# Side-chain mutations in a nanobody designed against a DUF1330 protein

The target is a DUF1330 domain-containing protein from Novosphingobium.

Target sequence: MTDTPKGYVVAEVDVHDAEGFAAYRAAVPAVIAQFGGRYVVRGGAITGVEGGAPTGRIVIVEFPSKAQAEAFVNSAEYAPVAAIRQRTSSSRLFVVEGVEG

Starting nanobody, numbered sequentially along the chain: QVQLQESGGGLVQAGGSLRLSCAASGRTSGIAMSGWYRQAPGKERELVATILRSGITAYADSVRGRFTIARDNAKNTVYLQMNSLNPEDTAVYYCNAIVLISPLGEYEEYWGQGTQVTVSS

The two are predicted to dock like this:
């Protein structure tokens, strides 16, 4: 078993054009899969505990490594799909490295 | 500017097939993503299928396995092959293209005028 830490794309997405955003939801899974990603959170229910809960949906996608997650977000394949998200929502995205597993 | 022209719509009996075409003209080299949407009377427009420049495709769940999107780069044309049609597929079908105009994610979106598909039982 390798000790390579996973990489995570973490997103908070506040949708303001639900019809337009549906196109993003339909298109992005295939690109994620092409880069070896899998959803671990996809808009699941949120319970606020402290400091205020996110107002948008939370998405977390796990990749085989941080480098692979970075390759996904910077890919030519993702760019036009990302444009749909950017037009239809307000988003915060970042890539974070997981623990050694 | 990009212009999109749909063709191939019409009346078909349930269980039948149609092939829609979307010919692109103008500054087509910038098209990063093409797609088909549909709108039935009284309903919101919904995505049917998309295809990226790379060839990656995606489909709405309601059409997966029945519809196929394909592209002919030499003709700047995107096709939607629709098989096993049922009355729920009745709608105006629109071709769509996304052109990226900057590396920072600016884009333009273009639509065709639509083509009617009517599926009778």
């Amino acid at each position: 078993m390798t000790d390579t830490p996973k990489g995570y794309v973490v997103a908070e997405v506040d949708v303001h054009d639900a019809e337009g955003f549906a196109a993003y939801r339909a298109a992005v899974p295939a690109v994620i899969a092409q880069f070896g990603g899998r959803y671990v959170v996809r808009g699941g229910a949120i319970t606020g505990v402290e400091g205020g809960a996110p107002t948008g949906r939370i998405v977390i996608v796990e990749f085989p490594s941080k480098a692979q997650a970075e390759a996904f977000v910077n890919s030519a394949e993702y760019a036009p799909v990302a444009a749909i998200r950017q037009r239809t929502s307000s988003s915060r995205l970042f890539v974070v490295e997981g623990v050694e597993g | 500017q990009v212009q999109l022209q749909e063709s191939g719509g019409g009346l078909v009996q349930a269980g039948g097939s149609l092939r829609l075409s979307c010919a692109a003209s103008g500054r087509t080299s910038g098209i990063a993503m093409s797609g088909w949407y549909r709108q039935a009377p009284g309903k919101e427009r919904e995505l049917v299928a998309t295809i990226l420049r790379s060839g990656i495709t995606a489909y709405a769940d309601s059409v997966r396995g029945r519809f196929t999107i394909a592209r002919d780069n030499a003709k700047n044309t995107v096709y939607l092959q629709m098989n096993s049609l049922n009355p729920e597929d009745t709608a105006v079908y629109y071709c769509n293209a996304i052109v990226l105009i900057s590396p920072l994610g600016e884009y333009e979106e273009y639509w065709g005028q639509g083509t009617q598909v009517t599926v009778s039982s």

All structures here are computed, and every effect on binding is a prediction rather than a measurement.

## CDR3 near target Gln86 and Arg87

Step 1 makes Gly105Arg and Glu109Arg in the starting nanobody, the first template. Binder Gly105 grazes target Gln86, and binder Glu109 forms a salt bridge with target Arg87. The takeaway for this pair is that predicted binding deteriorates, so the template stays. Arg105 lies against target Ala83 and Gln86, Arg109 only brushes target Gly20, and binder Leu52 and Ser54 lose contact with target Glu77. Losing the salt bridge probably costs more than the new packing returns.

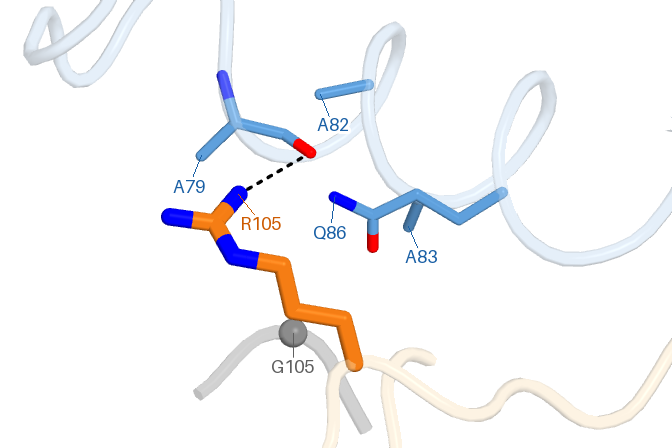
Gly105Arg beside target Ala83 and Gln86, with the old residue in gray, the new side chain in orange and target residues in blue. These views use one predicted model apiece and draw its polar contacts as dashes; the discussion ignores those that don't recur across predictions.

## The three CDRs along the target helices

Step 2 combines Ser54Asn and Ala58Phe in CDR2, where the serine meets target Glu77 and the alanine meets target Ala27. If these are introduced, the predicted verdict is severe impairment. The variant cannot be placed reliably on the target. A phenyl ring may be too bulky for the close approach to the helix, although the two mutations are not tested separately.

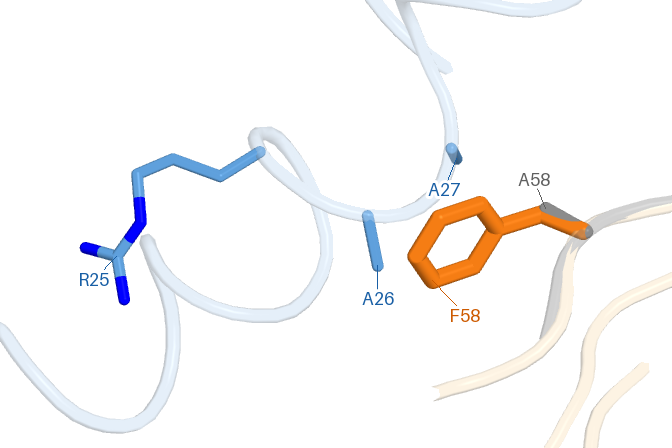
Ala58Phe overlaid on the template's pose, near target Arg25, Ala26 and Ala27.

Step 3 makes Ala32Gly and Gly105Asn. In CDR1, Ala32 rests on target Pro80, while binder Gly105 skims target Gln86. The computed effect is to leave binding about as it is, and the template is retained. Gly32 keeps only a faint contact with the proline, Asn105 remains marginal, and binder Ser54 parts from target Glu77. The methyl group at position 32 appears to contribute little.

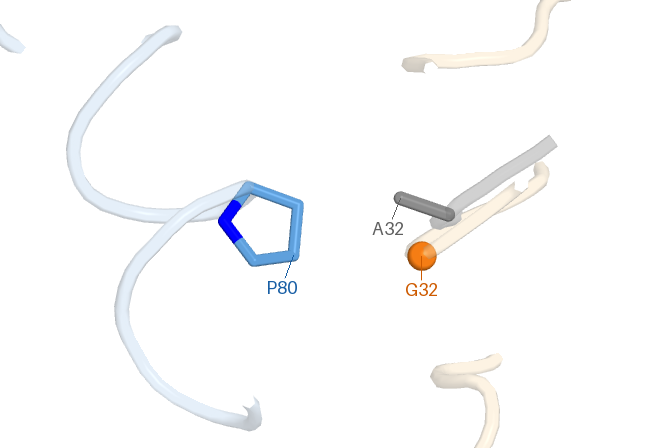
Ala32Gly next to target Pro80.

Step 4 introduces Met33Tyr and Ile56Thr. Binder Met33 sits against target Pro80, Val81 and Ile84, and binder Ile56 spans target Ala30, Val31, Gln34 and Glu77. Modeling suggests that the binder loses much of its affinity. No dependable arrangement of the complex emerges. A rigid tyrosine may fit poorly where flexible methionine lies, and threonine offers less nonpolar surface than isoleucine.

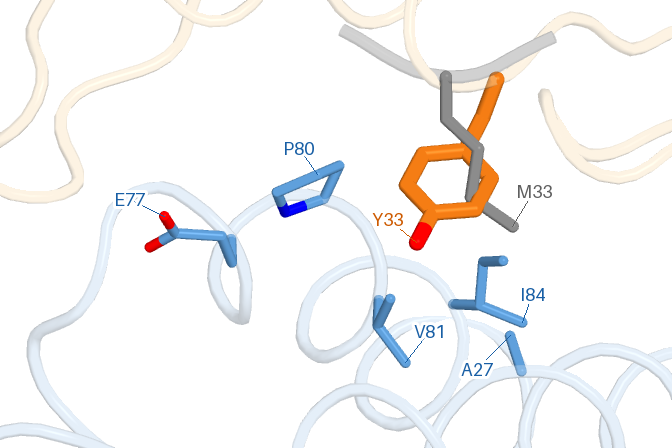
Met33Tyr among target Ala27, Glu77, Pro80, Val81 and Ile84.

Step 5 pairs Thr50Ile with Leu52Asp. Binder Thr50 just reaches target Ala27, and binder Leu52 contacts target Glu77 and Val81. The pair is flagged as probably far looser than the template, with a binding mode too uncertain to read. Aspartate would put a negative charge beside the target's glutamate and remove nonpolar contact, a plausible cause, though Thr50Ile may contribute.

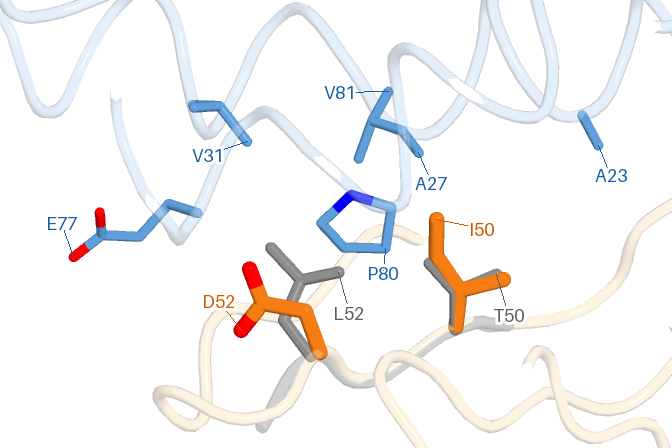
Leu52Asp and Thr50Ile superimposed on the template's pose, with target Ala27, Val31, Glu77 and Val81.

Step 6 makes Ala32Gln and Ile98Val, at binder positions that touch target Pro80 and Ile84, respectively. Under these mutations, the interface is expected to become much weaker. The model gives no trustworthy contacts. Glutamine may crowd the proline, and the shorter valine may fall short of the target's isoleucine.

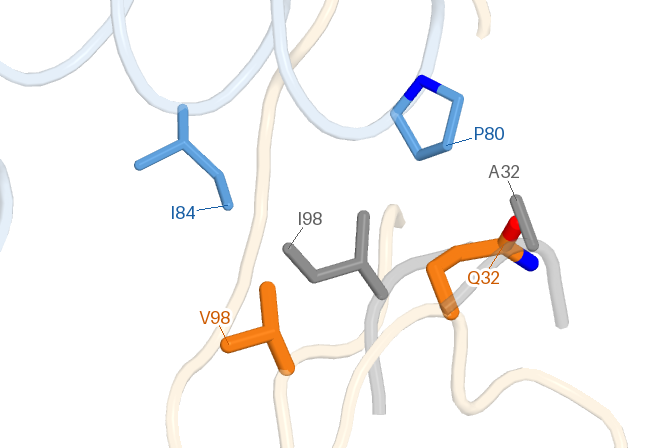
Ile98Val and Ala32Gln facing target Pro80 and Ile84.

## CDR3 against the target helix from Ala79 to Arg87

Step 7 introduces Ile98Phe and Leu100Arg. Binder Ile98 contacts target Ile84, and binder Leu100 covers target Ala79 and Pro80. The takeaway here is that predicted binding improves, and this variant becomes the template. Phe98 reaches both Ile84 and Arg87 of the target. Arg100 makes no consistent contact, but binder Tyr107 takes over the surface on target Ala79 and Pro80. The gain may come from the larger hydrophobic residue at 98, the wider coverage by the tyrosine, or both.

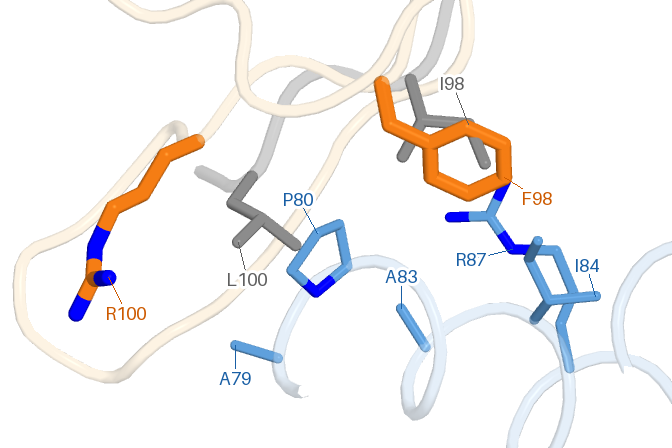
Ile98Phe and Leu100Arg along target Ala79, Pro80, Ala83, Ile84 and Arg87.

Step 8 applies Thr57Ile and Tyr107Gly to this template. Binder Thr57 lightly touches target Ala30. Binder Tyr107 lies across target Ala79, Pro80 and Ala83, and its backbone hydrogen-bonds to target Arg87. With both mutations in place, the computed verdict is a large impairment. The nanobody finds no well-defined position, probably because glycine leaves nothing to cover the patch beneath the ring.

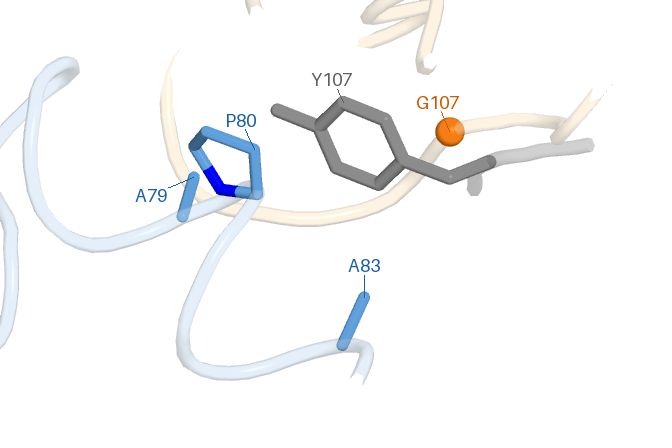
Tyr107Gly over target Ala79, Pro80 and Ala83.

Step 9 combines Ser54His, at the binder's contact with target Glu77, and Tyr107Asp, at the ring covering target Ala79, Pro80 and Ala83. What the pair does to predicted binding is weaken it sharply. The modeled complex is unreliable. A short, charged aspartate is likely a poor match for methyl groups and a proline ring, which cannot compensate for the water it would shed.

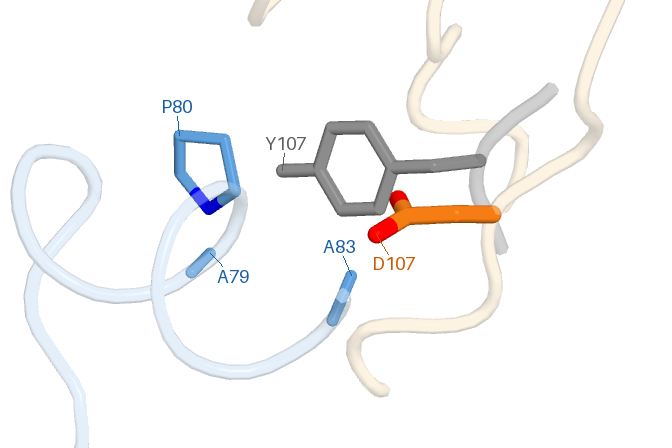
Tyr107Asp opposite target Ala79, Pro80 and Ala83.

Step 10 makes Met33Leu and Tyr107Glu. In this template, Met33 contacts target Pro80 and Ile84, and binder Tyr107 occupies the adjoining alanine and proline patch. Modeling suggests a large loss of affinity, and no convincing pose results. Glutamate is longer than aspartate but presumably pays the same price for its charge. The effect of a branched leucine at 33 cannot be separated from it.

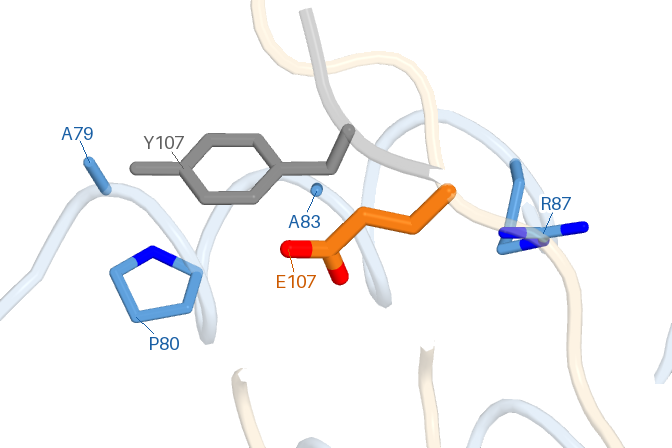
Tyr107Glu with target Ala79, Pro80, Ala83 and Arg87.

## The CDR2 and CDR3 sides of the interface

Step 11 introduces Ala58Val and Phe98Val. Binder Ala58 abuts target Ala27, and binder Phe98 leans on target Ile84 and Arg87. This variant is flagged as probably much looser than the template. Its contacts cannot be assigned with confidence. As in step 6, valine may be too short at 98, while at 58 its branching may be hard to accommodate.

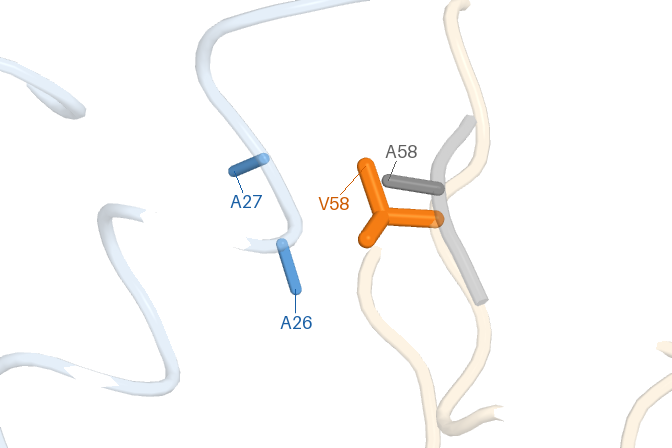
Ala58Val beside target Ala26 and Ala27.

Step 12 pairs Ile56Arg with Tyr107Asp. The isoleucine nestles among target Ala30, Val31, Gln34 and Glu77, and the tyrosine covers target Ala79, Pro80 and Ala83. Under this pair, the interface is predicted to become far weaker. No credible placement is found. Both mutations bring charge into largely nonpolar contacts, and any attraction between the arginine and target Glu77 appears insufficient to compensate.

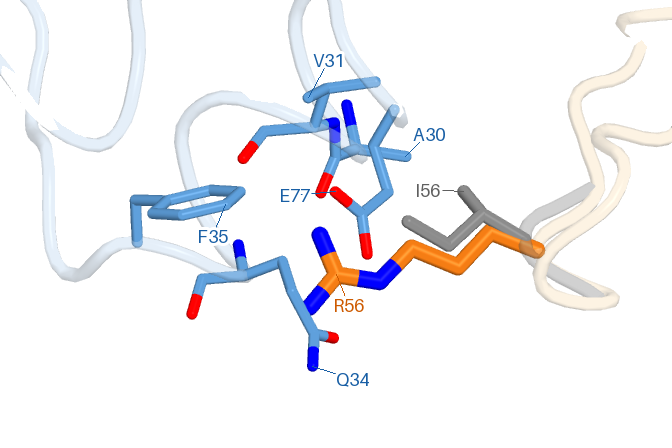
Ile56Arg laid over the template's pose, amid target Ala30, Val31, Gln34, Phe35 and Glu77.

Step 13 makes Thr50Ile and Ala58Gln. Both binder positions face target Ala27, the threonine at the edge of contact and the alanine directly against it. The takeaway is that computed binding deteriorates greatly. Ile50 nevertheless meets target Ala27, and binder Gln58 contacts target Ala26 and Ala27 and hydrogen-bonds to the backbone of Ala26. In the binder's framework, Leu47 loses target Ala23. The larger residues may nudge the framework away, but these contacts do not explain so large a loss.

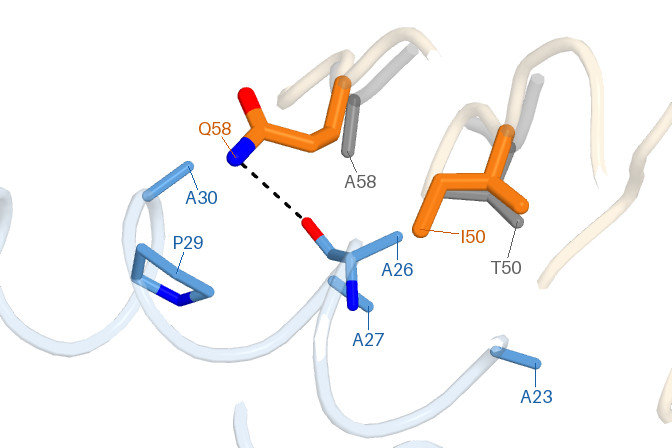
Ala58Gln and Thr50Ile along target Ala23, Ala26, Ala27 and Ala30.

Step 14 combines Ser54Lys and Tyr107Glu, replacing the serine beside target Glu77 and the ring on target Ala79, Pro80 and Ala83. If both are introduced, the expected verdict for binding is heavy impairment. The geometry of the complex is left unresolved. Lysine could in principle pair with the target's glutamate, but the result matches every other variant with an acidic residue at 107.

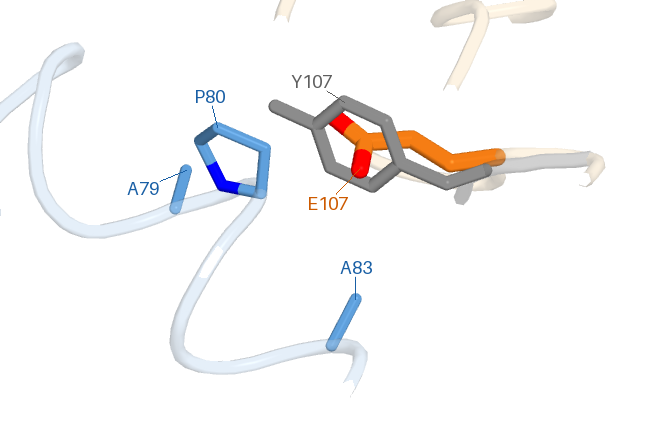
Tyr107Glu mapped onto the template's pose, above target Ala79, Pro80 and Ala83.

## Contacts around target Pro80, Ile84 and Arg87

Step 15 introduces Phe98Met and Glu109Asp. Binder Phe98 touches target Ile84 and Arg87, and binder Glu109 forms the salt bridge to that arginine. What these mutations do to predicted binding is strengthen it, and both enter the template. Met98 contacts target Pro80 and Ile84, while binder Asp109 preserves the salt bridge. Flexible methionine may follow the helix surface more closely, and the shorter acid may lose less freedom on pairing. Neither effect is isolated.

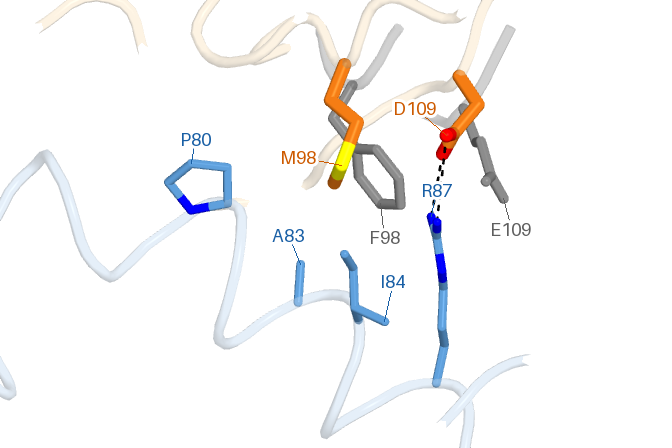
Phe98Met and Glu109Asp near target Pro80, Ala83, Ile84 and Arg87.

Step 16 makes Leu52Ile and Met98Asp. Binder Leu52 lies against target Glu77, and binder Met98 against target Pro80 and Ile84. Modeling suggests that the binder's affinity falls steeply, with no secure docking position. The charge at 98 is the likelier cause because it would face hydrophobic side chains, although the altered branching at 52 could also matter.

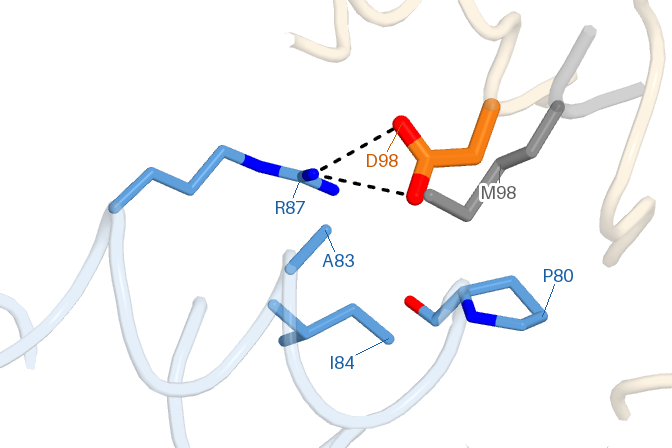
Met98Asp facing target Pro80, Ala83, Ile84 and Arg87.

Step 17 pairs Ser54Gln with Tyr107Phe. Binder Ser54 contacts target Glu77, and binder Tyr107 covers target Ala79, Pro80 and Ala83, in this template without its backbone hydrogen bond. The pair is flagged as probably tighter than the template and is carried forward. Gln54 keeps the contact with the glutamate. Phe107 covers the same patch and regains the backbone hydrogen bond to target Arg87. The tyrosine hydroxyl thus seems dispensable, though either mutation could supply the gain.

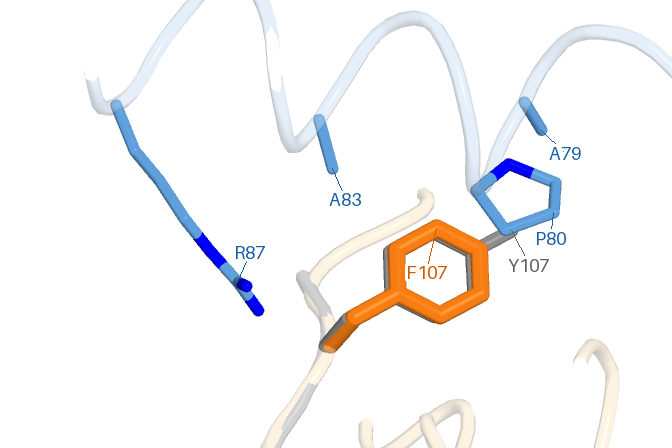
Tyr107Phe over target Ala79, Pro80, Ala83 and Arg87.

Step 18 introduces Thr57Tyr and Phe107Leu. Binder Thr57 grazes target Ala30, while binder Phe107 rests on target Ala79, Pro80 and Ala83 and bonds through its backbone to target Arg87. Under these mutations, the modeled interface becomes much weaker, and the template stands. The variant has no reliable pose. Leucine is hydrophobic, so the result suggests that a broad, flat ring matters at 107, but the bulky tyrosine at 57 could also be responsible.

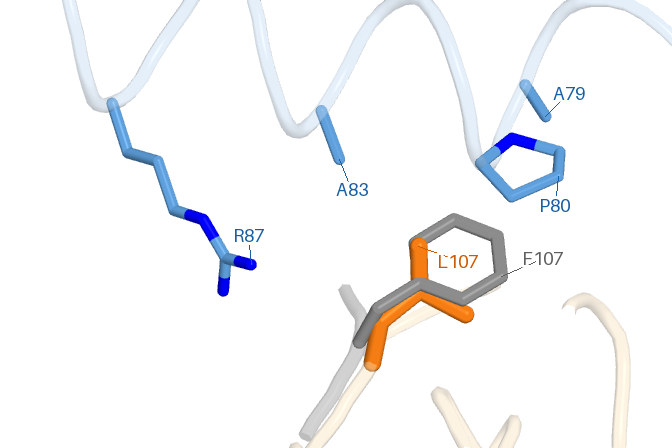
Phe107Leu beside target Ala79, Pro80, Ala83 and Arg87.

## The whole interface

The best design is the template from step 17, which is predicted to bind far better than the starting nanobody. It carries Ser54Gln, Ile98Met, Leu100Arg, Tyr107Phe and Glu109Asp, and its interface is modeled with confidence.

Final sequence: QVQLQESGGGLVQAGGSLRLSCAASGRTSGIAMSGWYRQAPGKERELVATILRQGITAYADSVRGRFTIARDNAKNTVYLQMNSLNPEDTAVYYCNAMVRISPLGEFEDYWGQGTQVTVSS

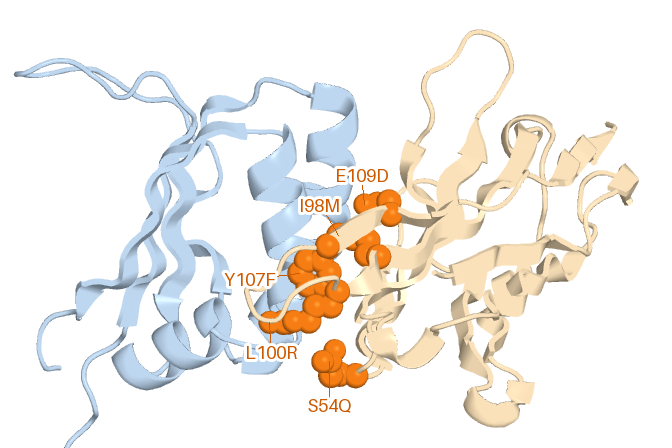
The final complex, with the target in pale blue, the binder in pale orange and side chains that differ from the start as orange spheres.

The predictions favor a binder that covers the nonpolar face of the target helix from Ala79 to Ile84 and offers a negative charge to target Arg87. On the binder, this means an aromatic ring at 107, a long or large hydrophobic residue such as methionine or phenylalanine at 98, methionine retained at 33, and aspartate or glutamate at 109. Against the target helix bearing Ala27 and Ala30, they favor keeping binder Ile56 and the small Ala58, with framework Leu47 on target Ala23. Binder Leu52 and Gln54 provide uncharged contacts with target Glu77.

The predictions disfavor acidic residues at binder positions 52, 98 and 107, loss of the ring at 107, valine at 98, charge reversal at 109, polar or charged replacements at 56, and added bulk at 50, 57 or 58. Because every step changes two residues, these preferences are inferences, best supported at 58, 98 and 107, where several variants agree.